BPL/LPL catalytic domain-containing protein: nanobody interface notes

The surface covered by the binder is a mixed one: a greasy patch on a helix and its neighbouring strands, ringed by loops that carry positive and negative charges and a short glycine-rich stretch. It belongs to the BPL/LPL catalytic domain-containing protein from Bacteroidia, and the binder is a nanobody. Structures and effects alike come from a structure prediction model; nothing here has been confirmed by experiment.

Target sequence: MIKLEKYNLPDIEILKYNESNILVWQPDKTYAILGQRDNIESALNQENILIDNVIVMQRPSGGHSVILSPNTLVVSIISFQSSLTEIKQFFRNCNNYIINALKDQGVKNLEIKGVSDIVLNGKKIVGSSMYRGKDYLFFHAVINISEKVETIAKYLKHPDTEPDYRKGRNHLEFVTSILAQSYKINIKVLKSSLIQHYNN

Starting nanobody: QVQLVESGGGLVQAGGSLRLSCAASRSDFEIYIVGWYRQAPGKQRELVADILGDGSTNYADSVKGRFTIARDNAKNTAYLQMNSLKPEDTAVYYCNAFDLDRYGEDLWGQGTQVTVSS

Predicted structure:
């Protein structure tokens, strides 16, 4: 029987402050994080979750369920708004920080696809989602540095809905990692670059 | 397949009111973030108000206190109540719906003209 645990990952810390900020963090273990409207039955391969004792949490933000692991990097951004901000522009700005940081280490052929995805050579390496609080927008994204697509496919079912550009592809055809595309990323440099682009 | 249809525009004297409607052809309207945009001749399209599925609203400073955005999810419709209209509110008003959770679709209506005479 799979237990849904309370969301208690490091990015909740930036929600405690009344100021715009960024947190770039590496998960300490493997988690299956359900999107706000996903459930265990529709989103997860439950047998594999149980066999491997994967921790399952649900986040307050929308979007599809994801796998976090030490082979991924999470970017969490809170932005306090003094005036009406176009939500799509907020997503574009945040994803551009990620694209520019990856470009700084020589990664090429990066594109934004759908609403919130970054693709490398036509395959997804970053998924992101957003939540709006009373006075702020909260963005978080998962960058797949080196996690095996087989691991992602092991725990996640094909989603009920999908962006147009996915074209019905299964996980092995739709997602990839930066390493699988023959790029080696220094995670410490990537963290520094992300913070630098965010502050510029 | 999903379409947005705006209605309720027209000619009105300054100080008057209009209510714009945005009707969606899909029954799952509640998952969308809905925004009203406007574009005056020779100007860029600008967001004037949005409303999330949970009913939270936000407004541009230029319309705050005069415009009210609302939604009726049972009717798959969003509304923009425009009071105390000014000549500078003259524009084509567009409804936009945006879904972060499923398709990430960016849906636009055809626009409805609002003209405020002095």
């Amino acid at each position: 029987m799979i237990k849904l645990e309370k969301y208690n990952l490091p990015d909740i810390e930036i929600l405690k402050y009344n100021e715009s900020n960024i947190l770039v963090w590496q998960p300490d273990k493997t988690y299956a994080i359900l999107g706000q409207r996903d459930n265990i039955e529709s989103a997860l391969n439950q047998e594999n979750i149980l066999i491997d004792n994967v921790i399952v949490m649900q986040r307050p933000s929308g979007g599809h369920s994801v796998i976090l692991s030490p082979n991924t990097l999470v970017v969490s951004i809170i932005s306090f708004q003094s005036s009406l901000t176009e939500i799509k522009q907020f997503f574009r700005n945040c994803n551009n920080y990620i694209i520019n940081a990856l470009k700084d280490q020589g990664v090429k052929n990066l594109e934004i696809k759908g609403v919130s995805d970054i693709v490398l050579n036509g395959k997804k390496i970053v998924g992101s989602s957003m939540y709006r609080g009373k006075d702020y927008l909260f963005f978080h994204a998962v960058i797949n540095i080196s996690e095996k697509v087989e691991t992602i496919a092991k725990y996640l079912k094909h989603p009920d809905t999908e962006p147009d550009y996915r074209k019905g592809r299964n996980h092995l055809e739709f997602v990839t990692s930066i390493l699988a595309q023959s790029y080696k990323i220094n995670i410490k440099v990537l963290k520094s670059s992300l913070i630098q682009h965010y502050n510029n | 397949q999903v379409q947005l249809v705006e209605s309720g525009g027209g000619l009105v004297q300054a100080g008057g009111s209009l209510r714009l409607s945005c009707a969606a052809s899909r029954s799952d309207f509640e998952i969308y973030i809905v925004g009203w945009y406007r574009q005056a001749p020779g100007k860029q399209r600008e967001l004037v108000a949005d409303i999330l599925g949970d009913g939270s609203t936000n407004y541009a400073d230029s319309v705050k206190g005069r415009f009210t955005i609302a939604r009726d999810n049972a009717k798959n419709t969003a509304y923009l109540q425009m009071n105390s209209l000014k000549p500078e509110d003259t524009a084509v008003y567009y409804c936009n719906a945006f879904d972060l959770d499923r398709y990430g679709e960016d849906l636009w209506g055809q626009g409805t003209q609002v003209t405020v005479s002095s």

Binder positions are counted straight along the chain, not by an antibody numbering scheme. In the starting model, CDR3 does much of the work. F98 lies against the target's I87, K88 and V115, L100 against F91 and M130, and D101 and D106 form salt bridges with R37 and K88. From CDR2, D50 pairs with R132. I33 in CDR1 rests on I87, while framework residues Y37 and L47 meet E86. Each mutant below is compared with the working design, the best so far.

1. In this model, F98->V + R102->Q appears to leave the binder far worse at binding the target. Both positions are in CDR3. F98 covers I87, K88 and V115; R102 packs on T161, and its backbone hydrogen-bonds to H64. The model places neither replacement with confidence, so the contacts cannot explain the drop. Valine does offer much less greasy surface than phenylalanine, which may contribute. The working design is unchanged.

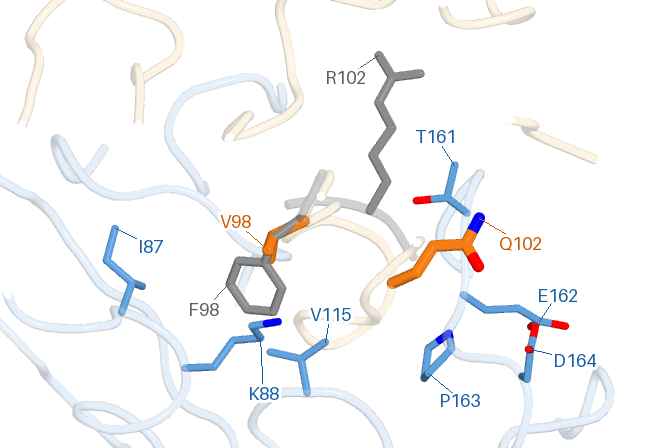
F98->V + R102->Q, laid onto the earlier design's pose, with target residues I87, K88, V115 and T161 in blue, the old side chains gray and the new ones orange. These views use one predicted model apiece and draw its polar contacts as dashes; a bond that most other predictions lack is treated as absent in the text.

2. Computed for I31->V + S56->F: weaker binding to the target. I31, in CDR1, packs on R37, and the shorter valine only grazes it. S56, in CDR2, brushes R132; phenylalanine reaches K134 instead. The added aromatic contact evidently doesn't compensate, perhaps because K134 is charged and offers a greasy ring little. Neither change is kept.

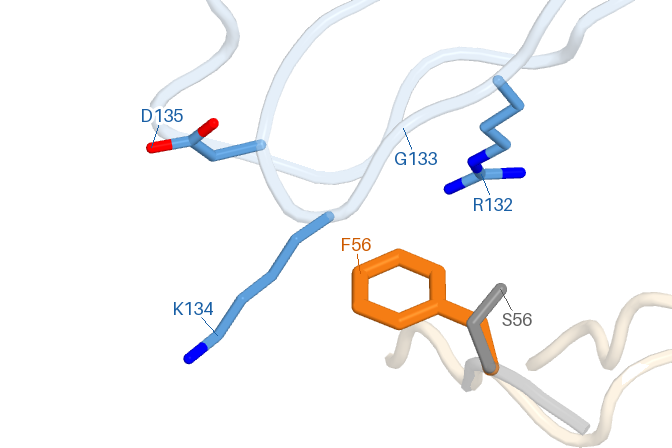
S56->F in close-up, with target residues R132, G133, K134 and D135.

3. Following I33->L + F98->L, the target is predicted to be bound better than by the working design. L33 in CDR1 still packs on I87. L98 in CDR3 keeps I87 and K88 but gives up V115, and the unchanged R102 gains a hydrogen bond to H64. Leucine probably suits this greasy patch at both positions, though the pair doesn't show which change matters more. Both carry forward.

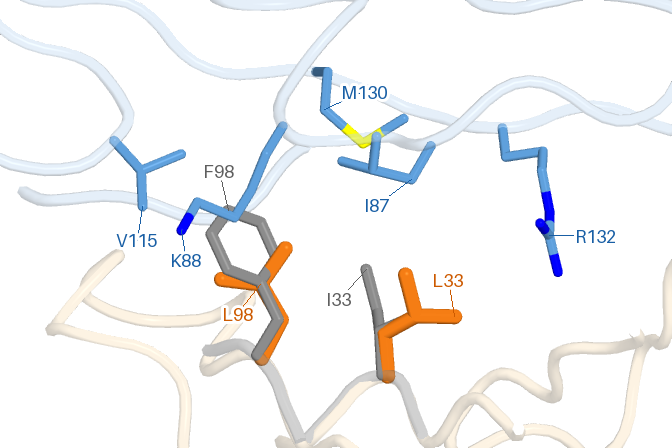
I33->L + F98->L in close-up, with target residues I87, K88, V115, M130 and R132.

4. In this model, L98->F + L100->M + Y103->N appears to leave the binder worse at binding the target. All three are in CDR3. F98 regains V115 but loses I87, and M100 packs on M130, which L100 doesn't touch. Y103 spreads over G62, G63, F91, V115, S116 and S129 and hydrogen-bonds to the backbone of M130; N103 has only hydrogen bonds, around V115, S116 and D117. Losing that broad aromatic contact is a likely cost. The working design keeps L98, L100 and Y103.

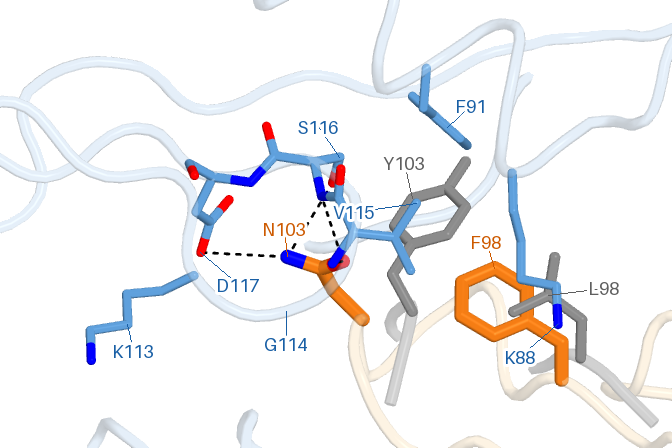
L98->F and Y103->N in close-up, with target residues including K88, F91, V115, S116 and D117.

5. Computed for S56->Y + R102->M: far weaker binding to the target. Y56 in CDR2 moves onto G133 and K134, where S56 only skims R132. In CDR3, R102 holds a salt bridge with D38 and hydrogen bonds to H64, T161 and the backbone of G63; M102 has no lasting contact with the target. An uncharged side chain cannot pair with D38, which probably hurts. Both changes are dropped.

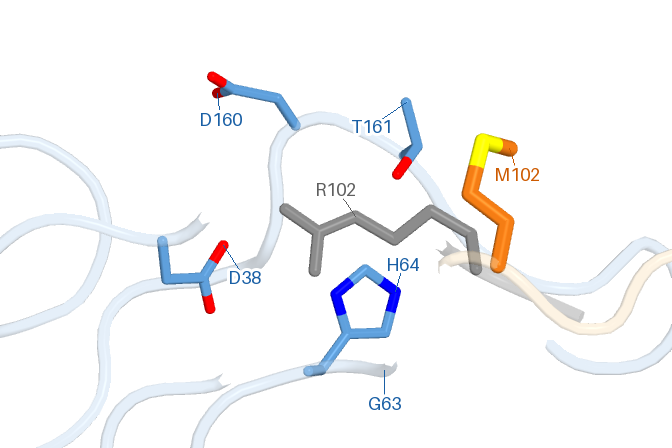
R102->M in close-up, with target residues D38, G63, H64, D160 and T161.

6. Following Y59->Q + L100->N, the target is predicted to be bound far worse than by the working design. Position 59, in CDR2, just skims L84 before and after. In CDR3, L100 lightly touches G62, G63 and I87, and N100 loses I87. A polar side chain is likely a poor neighbour for that greasy residue, though so light a contact hardly explains so large a drop. Neither change is adopted.

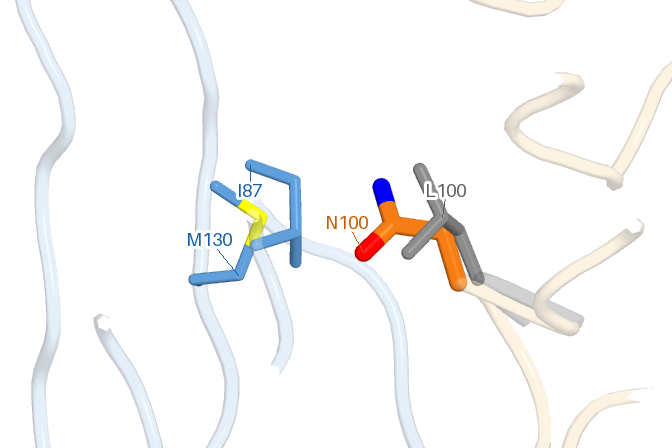
L100->N in close-up, with target residues I87 and M130.

7. In this model, I31->L + L100->M appears to leave the binder no better or worse at binding the target. L31 in CDR1 stays packed on R37. M100 in CDR3 settles more firmly on I87, but L98 lets go of I87 and K88, and Y103 of V115. These gains and losses may roughly cancel. The working design keeps I31 and L100.

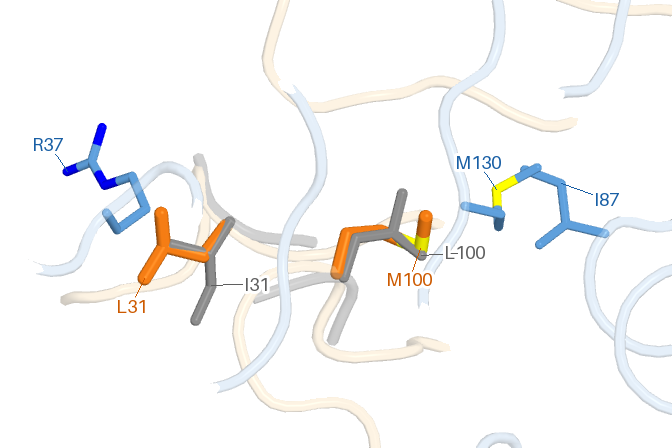
I31->L + L100->M in close-up, with target residues R37, I87 and M130.

8. Computed for L100->M + G104->Y: tighter binding to the target. Both are in CDR3. M100 again packs on I87, while L98 loses that residue. G104 has no side chain and scarcely meets V115; Y104 packs on T161, E162 and P163 and hydrogen-bonds to H64. The new aromatic contact is the likelier source of the gain, since L100->M also appears in mutants that show none, but no mutant tests G104->Y alone. Both changes join the working design.

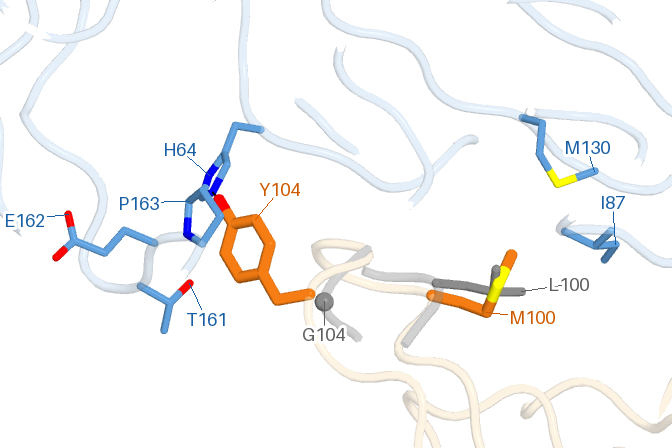
L100->M + G104->Y in close-up, with target residues H64, I87, M130, T161, E162 and P163.

9. Following Y103->H + Y104->F + D106->P, the target is predicted to be bound far worse than by the working design. This CDR3 trio loses much at once. H103 has no steady contact in place of tyrosine's broad one, F104 drops H64 and the T161 to P163 loop, and P106 cannot form the salt bridge D106 makes with K88. The lost charge pair is one plausible cost among several. The working design stands.

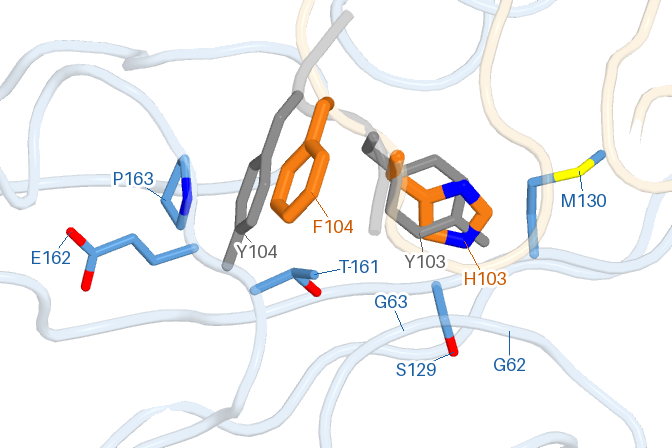
Y103->H + Y104->F in close-up, with target residues G62, G63, S129, M130, T161, E162 and P163.

10. In this model, L52->F + R102->I appears to leave the binder no better or worse at binding the target. F52 in CDR2 extends from R132 to I87 and M130. I102 in CDR3 gives up the salt bridge with D38 and the hydrogen bonds to H64 and G63, packing instead on T161, E162 and P163. New greasy contact may offset the lost polar ones. Neither change is carried forward.

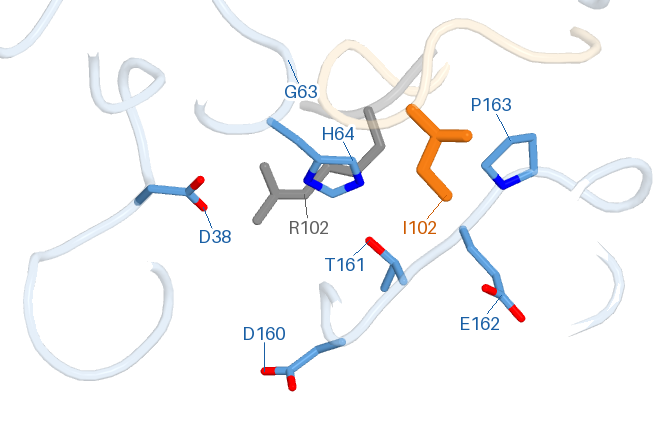
R102->I in close-up, with target residues D38, G63, H64, D160, T161, E162 and P163.

11. Computed for V34->I + N58->G + R102->K: tighter binding to the target. Position 34, in CDR1, has no steady contact either way. In CDR2, N58 packs on L84, while G58 only brushes L84 and R132. K102 in CDR3 keeps the salt bridge with D38 and its place on H64 but loses its hydrogen bonds. L98 regains I87 and V115. Keeping the positive charge probably helps, but the gain can't be assigned to one change. All three carry forward.

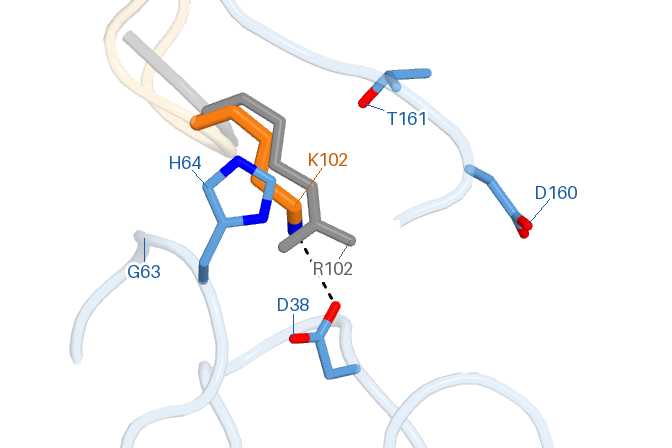
R102->K in close-up, with target residues D38, G63, H64, D160 and T161.

12. Following Y59->R + L98->I + D106->N, the target is predicted to be bound far worse than by the working design. R59 in CDR2 grazes L84 just as Y59 does. In CDR3, I98 keeps K88 but loses I87 and V115, and N106 still packs on K88 without the salt bridge. Swapping a charged side chain for a neutral one there is a likely cost. None of the three is kept.

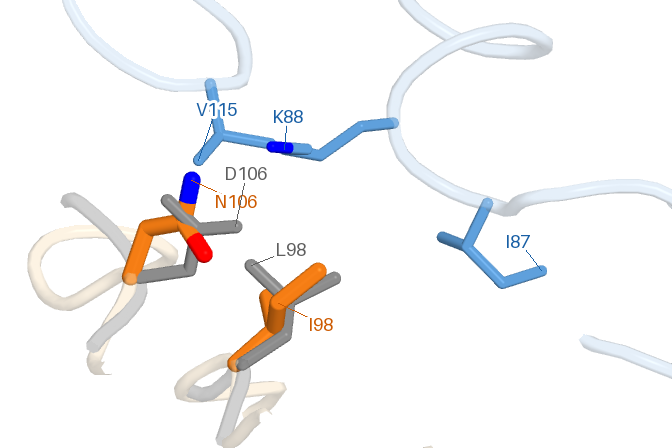
L98->I + D106->N in close-up, with target residues I87, K88 and V115.

13. In this model, D101->T + Y103->S + D106->Y appears to leave the binder worse at binding the target. All are in CDR3. T101 loses the salt bridge with R37, S103 loses nearly all of tyrosine's contact, and Y106 packs on K88 without pairing with its charge. The binder also shifts on the target, so the loss can't be traced to one residue; two missing acids facing positive partners probably contribute. The working design is unchanged.

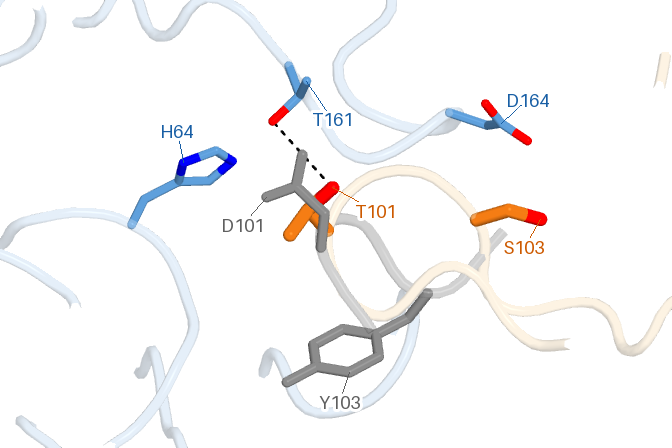
D101->T + Y103->S, with the old binder laid onto the new pose and target residues H64, T161 and D164.

14. Computed for D50->T + S56->D: far weaker binding to the target. Both are in CDR2. T50 swaps the salt bridge with R132 for a hydrogen bond to T85, while D56 and the unchanged D54 now pair with R132. Y37 also leaves E86, and L47 leaves L84. Since R132 still has acidic partners, the lost framework contacts may matter more. D50 and S56 stay.

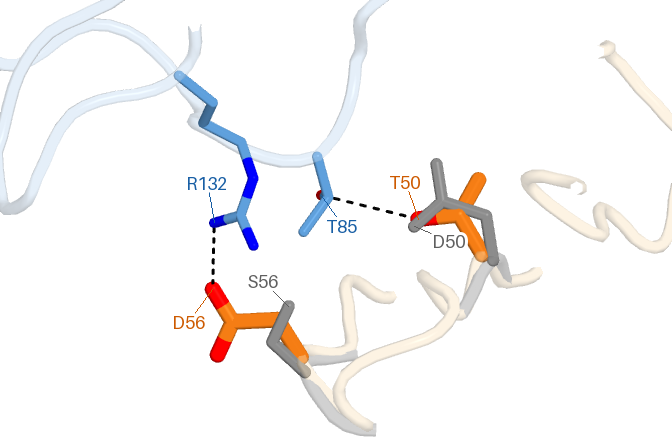
D50->T + S56->D, with the old binder laid onto the new pose and target residues T85 and R132.

15. Following L52->V + Y59->K + K102->Y, the target is predicted to be bound worse than by the working design. In CDR2, the smaller V52 merely brushes R132, and K59 touches L84 as lightly as Y59. In CDR3, Y102 packs on G63 and H64 and hydrogen-bonds to D38, but has no positive charge to offer it. That exchange is a plausible cost. All three changes are set aside.

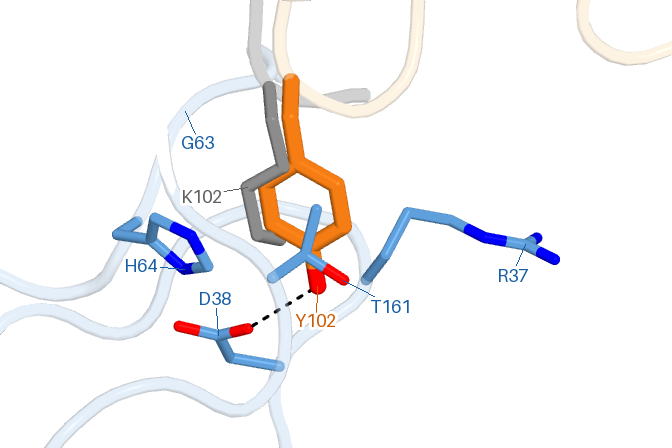
K102->Y in close-up, with target residues R37, D38, G63, H64 and T161.

16. In this model, G58->W + M100->V appears to leave the binder far worse at binding the target. W58 in CDR2 packs on L84, yet Y37 loses its packing on E86, and L98 loses K88 and V115. V100 in CDR3 keeps only a light touch on G62 and G63. Tryptophan's bulk may disturb its surroundings, though valine's part can't be separated. G58 and M100 remain.

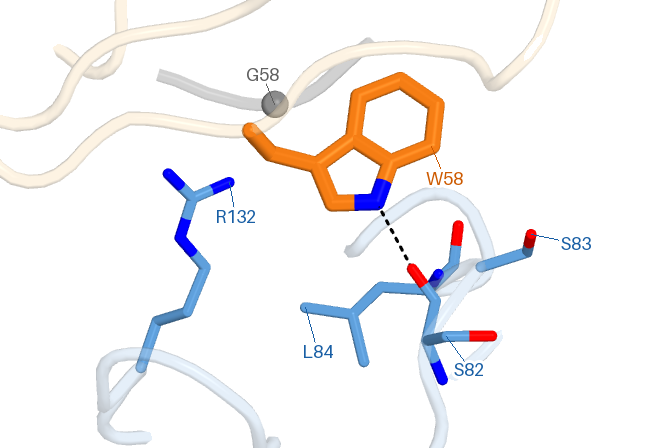
G58->W in close-up, with target residues S82, S83, L84 and R132.

17. Computed for Y59->N + D101->Y + Y103->K: weaker binding to the target. N59 in CDR2 makes the same faint contact with L84. In CDR3, Y101 covers R37, D38, G63 and H64 but loses the salt bridge with R37. K103 reaches V115, S116 and S128 but leaves G62, G63, F91 and M130, and K102 lets go of D38. New contacts are plentiful, so the lost charge pairs may weigh more. The working design stays put.

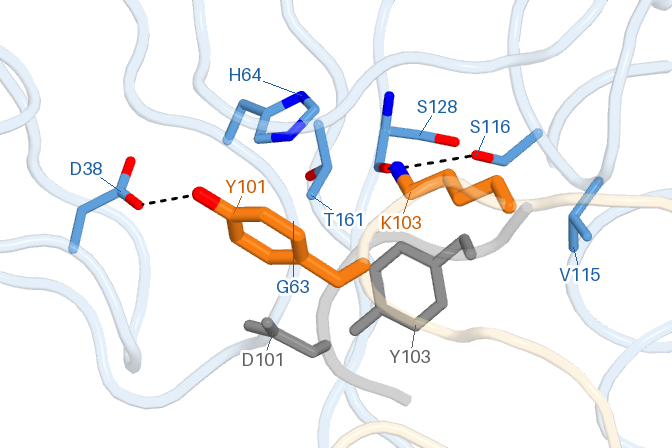
D101->Y + Y103->K in close-up, with target residues including D38, G63, H64, V115, S116 and S128.

18. Following L33->N + Y59->H + Y104->D, the target is predicted to be bound worse than by the working design. N33 in CDR1 loses I87, while H59 in CDR2 changes little at L84. In CDR3, D104 gives up H64, T161 and E162 for P163 and D164, where two negative charges sit close together. That repulsion, and a polar residue replacing L33, are both likely costs. None of these changes is adopted.

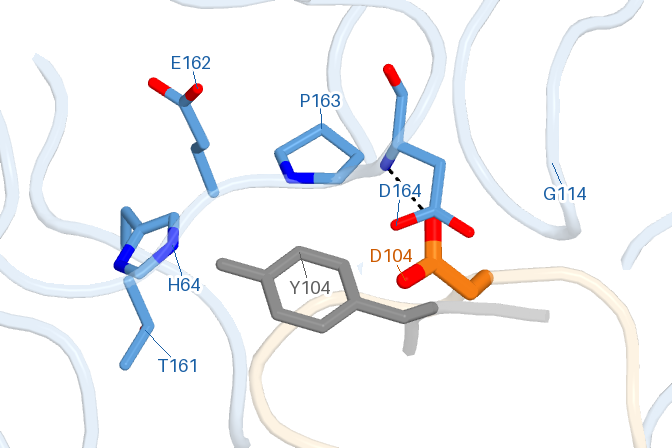
Y104->D in close-up, with target residues H64, G114, T161, E162, P163 and D164.

The best design overall is the working design left by mutant 11. It carries I33->L, V34->I, N58->G, F98->L, L100->M, R102->K and G104->Y, and is predicted to bind far better than the starting nanobody.

Final nanobody: QVQLVESGGGLVQAGGSLRLSCAASRSDFEIYLIGWYRQAPGKQRELVADILGDGSTGYADSVKGRFTIARDNAKNTAYLQMNSLKPEDTAVYYCNALDMDKYYEDLWGQGTQVTVSS

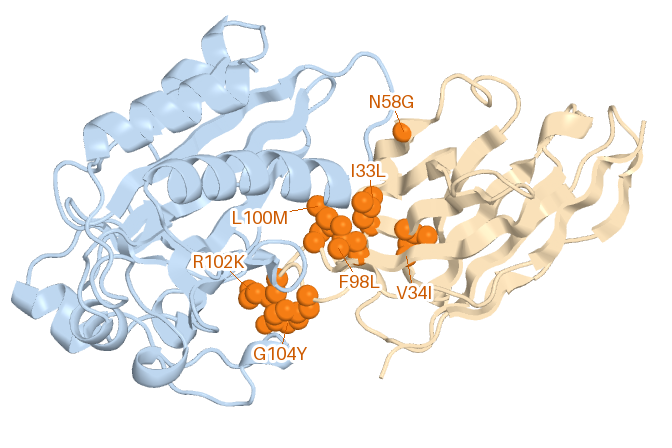
The whole final complex, target pale blue and binder pale orange, with side chains that differ from the start shown as orange spheres.

What this target wants from a binder

The predictions favor a greasy centre held in place by charge pairs. Around I87, K88 and V115 they favor leucine at 33 and 98; asparagine at 33, and valine, isoleucine or a return to phenylalanine at 98, appear only in weaker mutants. Position 100 seems to accept leucine or methionine, while asparagine and valine come with large losses.

Charges should answer the target's own. Acids at 50, 101 and 106 face R132, R37 and K88, and every mutant replacing one is predicted to be weaker. At 102, lysine opposite D38 belongs to the best design, though isoleucine roughly holds even alongside L52->F, so a positive charge looks helpful rather than essential.

Tyrosine suits both 103 and 104: the first spreads across the glycine-rich loop and nearby strands, the second covers T161 to P163. Avoid small or polar substitutes at 103, and a negative charge at 104, close to D164. In CDR2, bulk at 56 or 58 has not paid off, and position 59 barely meets the target whatever it carries. Since every mutant combines changes, these are preferences to test one at a time, not settled rules.